Substitutions in a minibinder against an FAD:protein FMN transferase

The target was an FAD:protein FMN transferase from Gammaproteobacteria, or possibly one domain of it: MSYWSNNGTDTGKVKQQIDAEFARIDKLMSIYRDDSVISQFNQQQINTYQTVGSELVRLIEQSRLISHASQGCYDLTVKPLFDLWGFKANQFNQPSAEQIHTVLLSTCMRHLGTTAPDKAAKAVTNLTVDVSSIAQGYTVERLSVILQNNGIQHFMAEIGGELLTQGHKRICHLSA

The starting design was a 72-residue minibinder: GLEIELERSDGRLRARVRDPDGNVFVASAPANGNEISAMYLLQKLLQQMARHEIDPEDIAEVPRRVREFFRR

In silico complex, binder last:
Amino acid sequence: MSYWSNNGTDTGKVKQQIDAEFARIDKLMSIYRDDSVISQFNQQQINTYQTVGSELVRLIEQSRLISHASQGCYDLTVKPLFDLWGFKANQFNQPSAEQIHTVLLSTCMRHLGTTAPDKAAKAVTNLTVDVSSIAQGYTVERLSVILQNNGIQHFMAEIGGELLTQGHKRICHLSA
Amino acid sequence: GLEIELERSDGRLRARVRDPDGNVFVASAPANGNEISAMYLLQKLLQQMARHEIDPEDIAEVPRRVREFFRR
Repeated sequence: MSYWSNNGTDTGKVKQQIDAEFARIDKLMSIYRDDSVISQFNQQQINTYQTVGSELVRLIEQSRLISHASQGCYDLTVKPLFDLWGFKANQFNQPSAEQIHTVLLSTCMRHLGTTAPDKAAKAVTNLTVDVSSIAQGYTVERLSVILQNNGIQHFMAEIGGELLTQGHKRICHLSA
Repeated sequence: GLEIELERSDGRLRARVRDPDGNVFVASAPANGNEISAMYLLQKLLQQMARHEIDPEDIAEVPRRVREFFRR
């Protein structure tokens, strides 16, 4: 992340706000920690609406629009399917037809319900919602708000290939 | 509309999509002859496109083009 500020900007305070926002979003949306809201939702029983917060509901609904427009090719629930083939481990596996069938029974966003403003439910036990794909861009948007609130008008922010510019200068990267 | 470029090279299926505003989205997946690789490519490509105001009809064109290319 890069930005330009005048001499009056407290860059230490900006960094603290950014770090806090990263931690907040991670606690809400990371499937890689057991205590996140999304991970607790993924462990919950079916057919009960749970409070997940309005940010998650909004992002899920945004994803439904893209899923619908792409005829299901974009889907928040397909991570177990890709894990079955080993895409994440850089290893290709050829799963059995039975393994594929079993995983497909618990995929598809049709099994994921939302009720405004802040509740979600799942209709199958093993449905796994992974919002990582949309959380990266959302985080960039949140960081831009923090920078603007601190009077920073010229900045660049990128996470996972998502790029946001403000001002007349094009932007490059956030370091992880 | 979108400018969509698809390529097979080095055992991978590669995609580059440019929208009318000049944004470029890139993704790749193993070209292993299995449709799941095309779905993986589309997932990674569409996640980038999801943050932009792209016409739903243009979004729908991307899966069609990738699946046609993958089947060849």

The site combined a largely hydrophobic patch (Val78, Leu81, Phe82, Trp85, Phe87 and Phe92), a loop carrying Cys73, Tyr74 and Asp75, and a helical surface formed by Ile66, Ala69 and Ser70. The binder's first helix ran across these and also reached target Ser133, Gly137 and Glu162, while its second helix rested near target Ser70. All structures and binding effects described here were computed, and none was measured. Each candidate was built on the best design so far, called the baseline, and compared with it.

Candidate 1, A50I+R51K, was predicted to impair binding. Both positions lay in the binder's first helix. Ala50 had touched target Ile66, and isoleucine extended that contact to Tyr74 and Ile134. Arg51 had lain against target Gly137 and Glu162, whereas lysine kept Glu162, left Gly137 and hydrogen-bonded to Gln136. Binder Arg67 also gained a hydrogen bond to target Gln71. These mostly added contacts did not explain the decline, and the starting design remained the baseline.

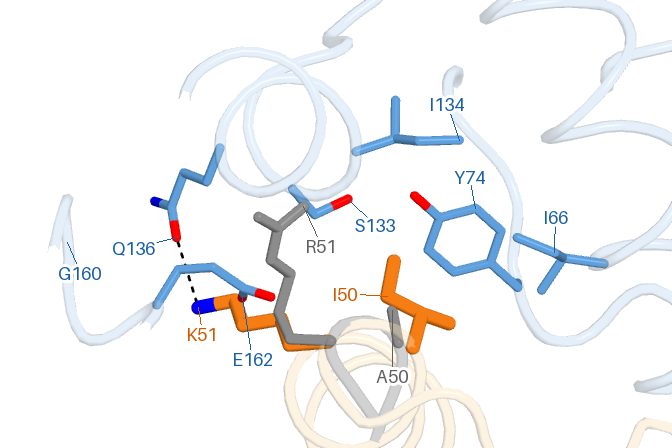
A50I+R51K near target Ile66, Tyr74, Ile134, Gln136 and Glu162, with the old binder laid onto the new pose, old side chains in gray, new ones in orange and target residues in blue. Throughout, dashed lines are the polar contacts of just the one model drawn; the text counts only contacts that most of the models share.

Predicted affinity decreased with candidate 2, Y40H. In the first helix, both tyrosine and histidine rested against target Phe82 and Phe87. The smaller, more polar imidazole may have covered these hydrophobic rings less well in this design, although the unchanged partners left the cause uncertain. Tyrosine was kept.

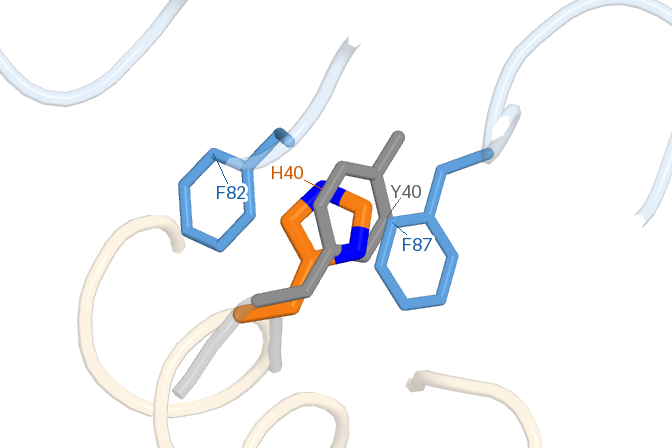
Y40H beside target Phe82 and Phe87.

Candidate 3, L46Y+A60R, was computed to be strongly unfavorable. Binder Leu46 had fitted against target Ser70, Cys73 and Tyr74, while Ala60 in the second helix only grazed target Ala69. The variant could not be placed reliably on the target, so its contacts were unknown. A bulky tyrosine may not have fitted the leucine's space, but the arginine could also have contributed. Neither was retained.

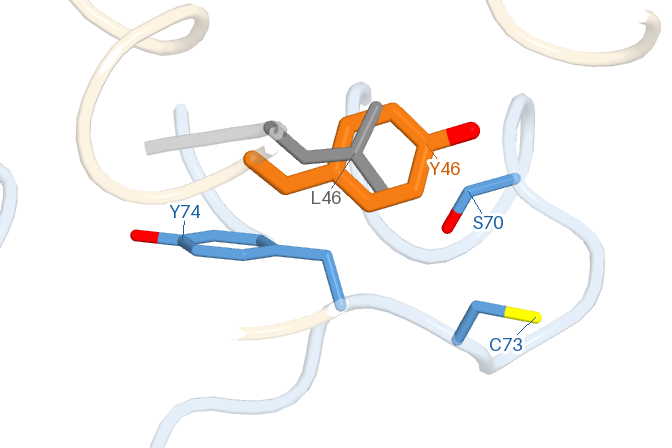
L46Y with target Ser70, Cys73 and Tyr74.

Candidate 4, N32I, was predicted to stabilize the complex. Asn32, in a binder loop, had contacted target Phe92, and isoleucine reached both Phe92 and Phe87. Replacing a polar amide with a branched hydrocarbon probably suited these aromatic rings, which offered an amide little to compensate for lost hydrogen bonds with water. This design became the baseline.

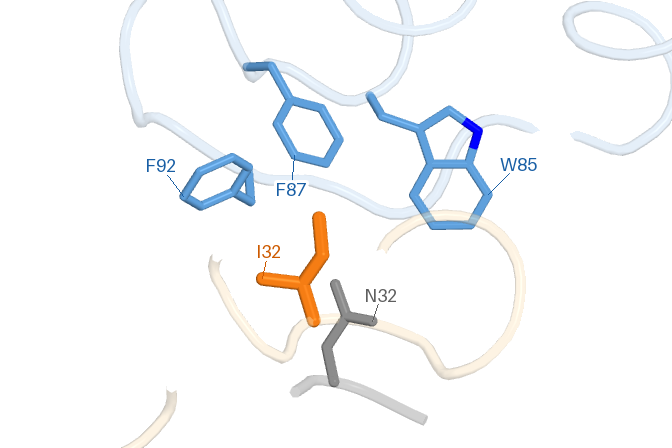
N32I among target Trp85, Phe87 and Phe92.

For candidate 5, Q43L+A60R, the predicted effect was negative. Gln43, in the middle of the binder's first helix, had contacted target Tyr74, Val78 and Phe82 and hydrogen-bonded to the backbone of Asp75. Leucine, which has no polar side-chain group, kept only Val78 and Phe82. Binder Arg60 merely brushed target Ala69 and Gln71.

Elsewhere, binder Met39 lost target Leu81, binder Ala50 gained target Tyr74, and binder Arg51 formed hydrogen bonds to target Gln136 and the Ser133 backbone. Losing the glutamine's hydrogen bond was a plausible cause of the decline, though the two substitutions were not separated. The baseline stood.

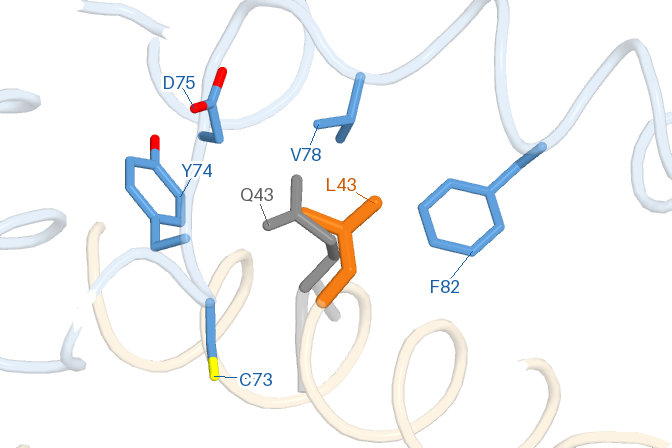
Q43L near target Tyr74, Asp75, Val78 and Phe82.

With candidate 6, Q43G, predicted affinity decreased sharply, and the substitution was discarded. No dependable bound arrangement emerged. Glycine removed the side chain that had linked the target's Asp75 backbone with the surface of Tyr74, Val78 and Phe82, and it also tends to weaken helices. Either effect could have mattered, but here the loss could be assigned to binder position 43 alone.

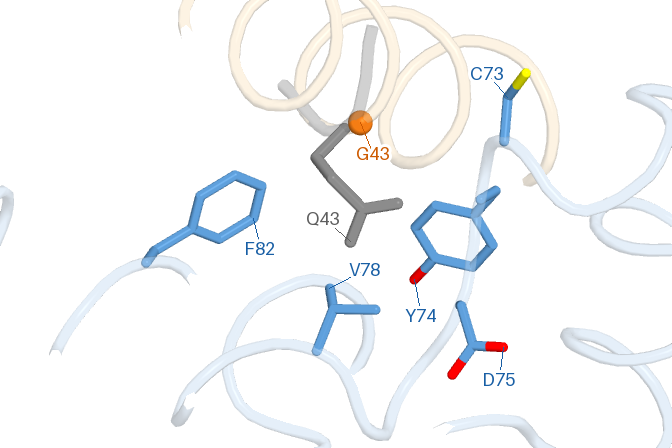
Q43G laid onto the earlier design's pose, with target Tyr74, Asp75, Val78 and Phe82.

Candidate 7, H52Y, left predicted affinity about the same. His52, near the end of the binder's first helix, had no consistent target partner, and tyrosine only skimmed target Thr165. The larger ring apparently buried too little surface to matter, and it was not adopted.

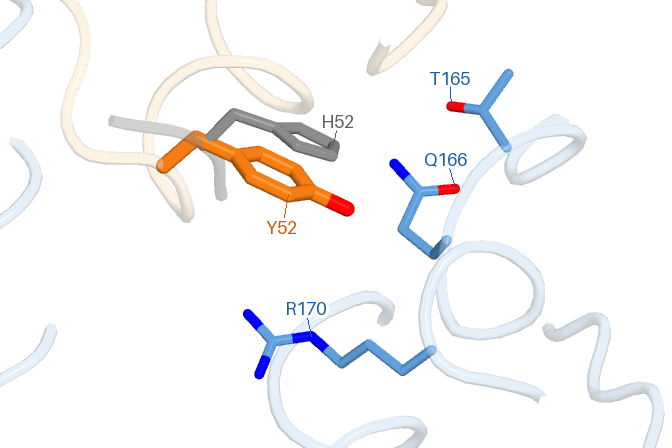
H52Y with target Thr165, Gln166 and Arg170.

Candidate 8, I36S+Q43M, was predicted to destabilize the complex severely. Binder Ile36 had nestled among target Leu81, Phe82, Trp85 and Phe87, a hydrophobic setting that a small, polar serine would be expected to fill poorly. Methionine at binder position 43 offered length but lacked the amide that had bonded to the target's Asp75 backbone. The modelled placement was too uncertain to show new contacts, and either substitution could have been responsible. Both were dropped.

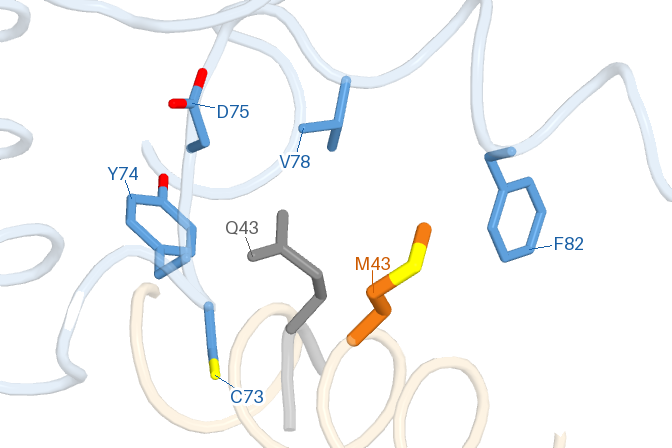
Q43M alongside target Tyr74, Asp75, Val78 and Phe82.

The predicted effect of candidate 9, Q48M+A60V, was strongly negative. Binder Gln48 had only lightly touched target Glu162, and methionine instead lay against Leu174. Valine at binder position 60 stayed as marginal to target Ala69 as alanine had been, while binder Leu46 lost target Ser70. These modest changes did not account for so large a decline. The baseline was unchanged.

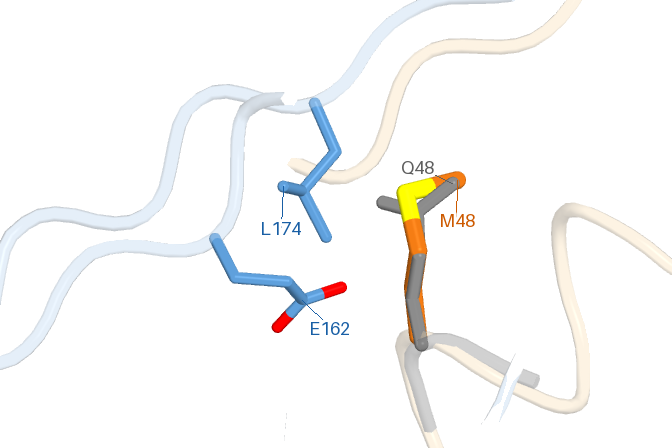
Q48M with target Glu162 and Leu174.

Candidate 10, L42V+A50T, was computed to be roughly neutral. In the first helix, shortening Leu42 to valine nearly removed its contact with target Cys73, while Thr50 added target Tyr74 and Ile134 to Ile66. Binder Leu46 left target Ser70 and Cys73 for Ile66, which binder Ile59 also gained, and binder Gln43 lost target Val78. Gains and losses may have cancelled, and the pair was not carried forward.

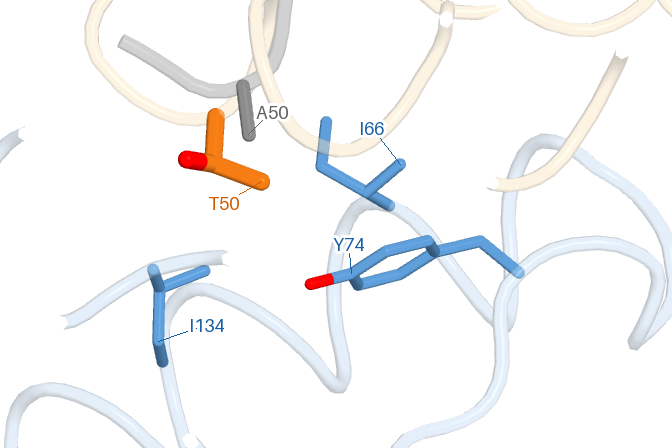
A50T near target Ile66, Tyr74 and Ile134.

Predicted affinity increased with candidate 11, G33N+M39H. The binder's loop residue Gly33 had made no stable contact, whereas asparagine rested against target Trp85. In the first helix, Met39 had touched target Leu81 and Phe82. Histidine gave up Leu81, kept Phe82 and hydrogen-bonded to the backbone of Cys73. An imidazole plausibly suited this boundary between an aromatic ring and a polar backbone, although the new loop contact could equally have helped. Both substitutions entered the baseline.

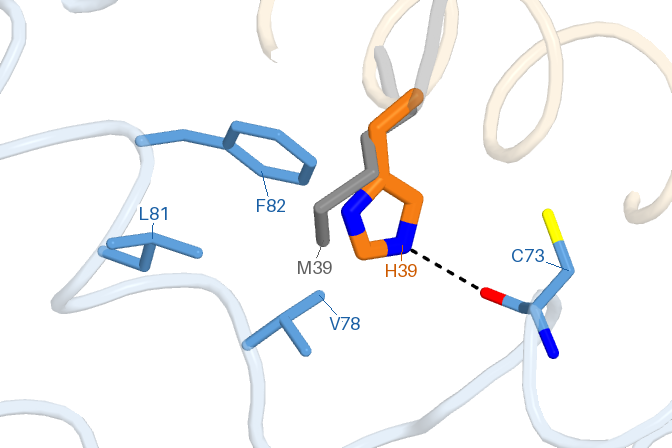
M39H among target Cys73, Val78, Leu81 and Phe82.

Candidate 12 repeated H52Y on the updated baseline, and the predicted effect was negligible. Neither ring held a consistent target contact, supporting the view that binder position 52 lay outside the working interface. Histidine stayed.

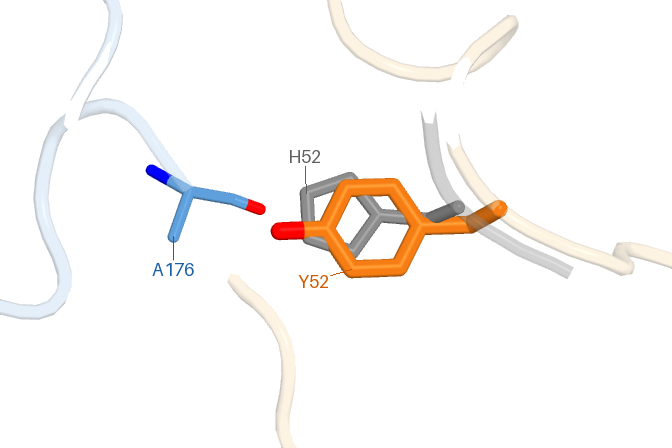
H52Y with target Ala176.

Candidate 13 revisited Y40H and was predicted to leave binding essentially unchanged. Histidine again kept the tyrosine's contacts with target Phe82 and Phe87, and this time binder Gln43 gained a hydrogen bond to the target's Cys73 backbone. That bond may have offset the cost seen in candidate 2. Tyrosine was retained, but the comparison showed that a substitution's predicted effect could depend on the surrounding design.

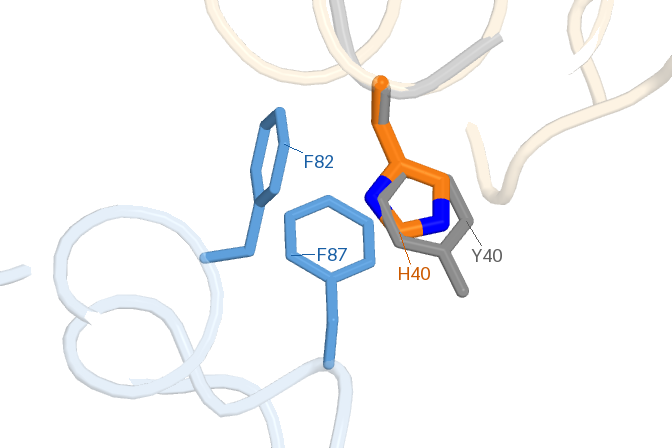
Y40H next to target Phe82 and Phe87.

Candidate 14, I32F+I54P+I59V, was predicted to improve binding. Phenylalanine at binder position 32 kept target Phe87 and Phe92 and spread onto Gly86, Asn90 and Gln91, as might be expected of a broad, flat ring. In another binder loop, proline met target Ile66 where Ile54 had lacked a regular partner. Val59, in the second helix, kept target Ala69 and Ser70 and also reached Ile66.

The binder shifted on the target, with its Pro30 losing target Phe92 and its Pro63 losing target Ser70. Fuller packing at both ends of the first helix was a reasonable explanation for the gain, and proline may also have stiffened its loop. No substitution could be credited individually, and all three joined the baseline.

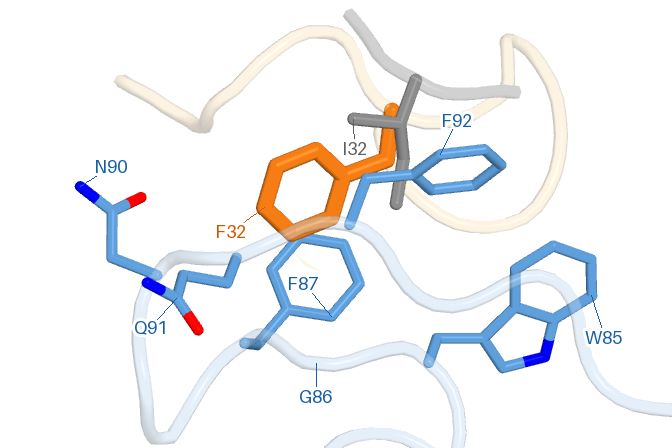
I32F with target Gly86, Phe87, Asn90, Gln91 and Phe92.

For candidate 15, F25Y, predicted affinity hardly moved. Phe25, on the binder's third strand, had made only glancing contact with target His173, and tyrosine made none consistently. The added hydroxyl seemed to find no target partner, so the baseline kept phenylalanine.

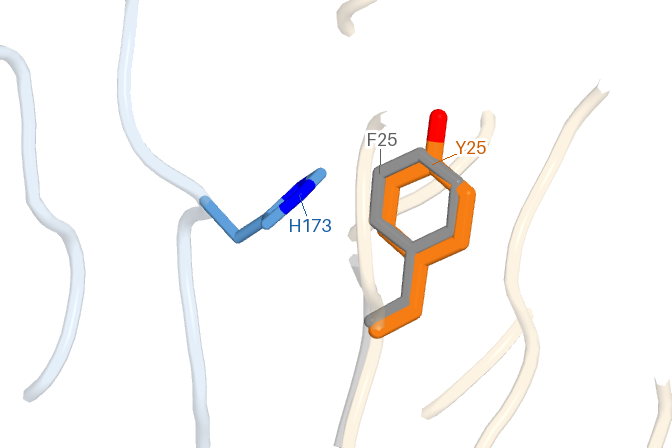
F25Y with target His173.

Candidate 16, P63V, was computed to be neither favorable nor unfavorable. In the second helix, proline had contacted target Cys73, while valine contacted Ser70. Binder Leu46 also lost target Cys73. One small nonpolar residue apparently served about as well as the other, and proline remained.

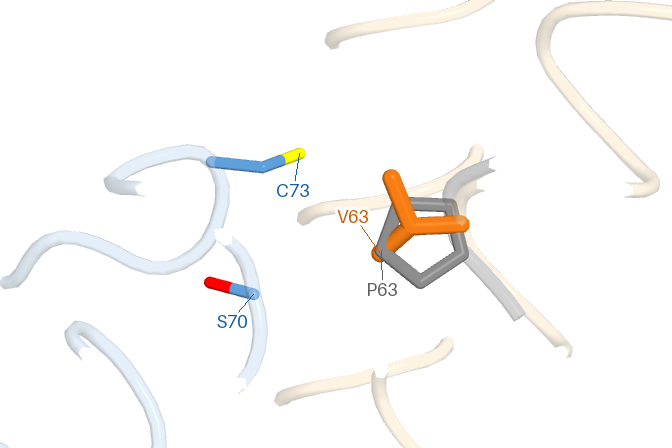
P63V beside target Ser70 and Cys73.

Candidate 17, E57D, had no appreciable predicted effect and was set aside. This second-helix position made no lasting target contact with either residue, so shortening the side chain while keeping its charge presumably changed little at the interface.

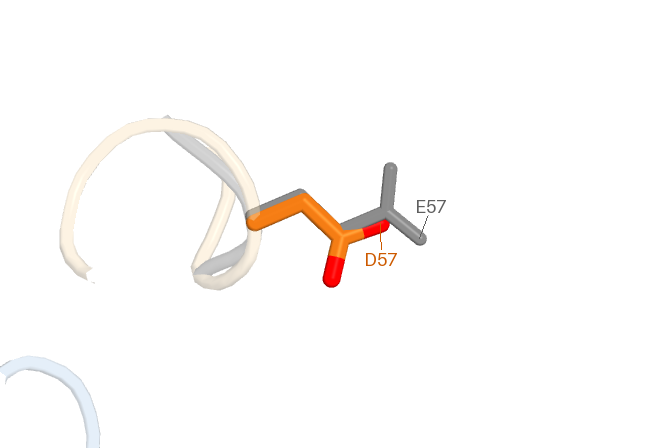
E57D, with no target residue close enough to be drawn.

With candidate 18, N34L+P63V, predicted affinity stayed about level. Position 34 in the binder's first helix engaged the target with neither asparagine nor leucine, suggesting that hydrophobicity added little without a surface to cover. Valine at position 63 again exchanged target Cys73 for Ser70, while binder Leu46 lost target Cys73 and binder Phe32 lost target Gly86. Neither substitution was kept.

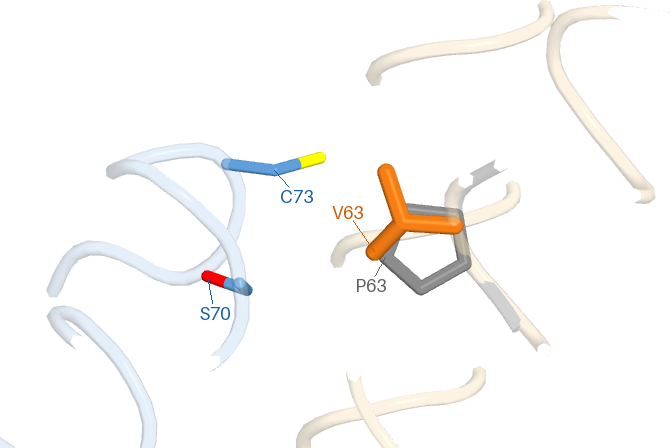
P63V near target Ser70 and Cys73.

The best design overall was candidate 14, which carried N32F+G33N+M39H+I54P+I59V relative to the start. Its predicted binding was far better than that of the starting design, and its interface was modelled with confidence.

Its sequence was: GLEIELERSDGRLRARVRDPDGNVFVASAPAFNNEISAHYLLQKLLQQMARHEPDPEDVAEVPRRVREFFRR

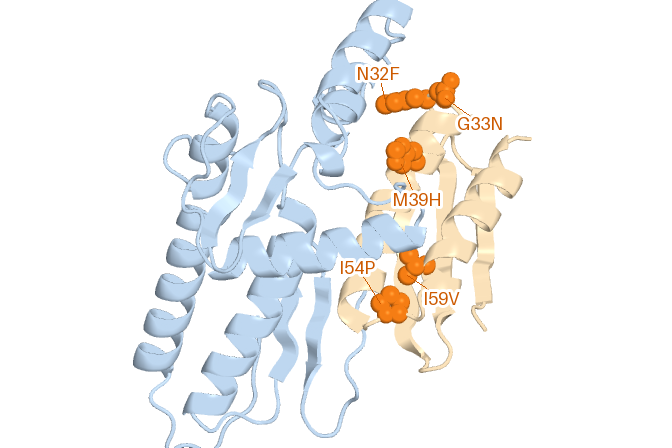
The whole final complex, with the target in pale blue, the binder in pale orange and the side chains that differ from the start as orange spheres.

Taken together, the predictions favored a binder helix that combined hydrophobic packing with hydrogen bonds to the target's loop backbone. Binder Gln43, bonded to target Asp75, was the best-supported anchor, since every candidate that replaced it fared worse. Binder His39 added a bond to the target's Cys73 backbone, though its benefit was never separated from that of binder Asn33 against target Trp85. Farther along the helix in the final model, binder Gln47 hydrogen-bonded to target Ser133, and binder Arg51 formed a salt bridge with target Glu162.

Over the target's aromatic patch, the predictions favored a sizeable hydrophobic residue at binder position 32, accompanied by Ile36 and a ring at position 40, where tyrosine was more dependable than histidine. The best design also kept its Leu46 against target Cys73 and Tyr74, and covered the surface around target Ile66 with its compact, nonpolar Ala50, Pro54 and Val59.

The predictions argued most directly against glycine at binder position 43. Serine at 36, tyrosine at 46, A50I+R51K and Q48M+A60V also warranted caution, with the caveat that each result came from paired substitutions. Every candidate that enlarged binder Ala60 lost predicted affinity, but that change was never tested alone. The substitutions tried at binder positions 25, 34, 52, 57 and 63 offered no predicted gain.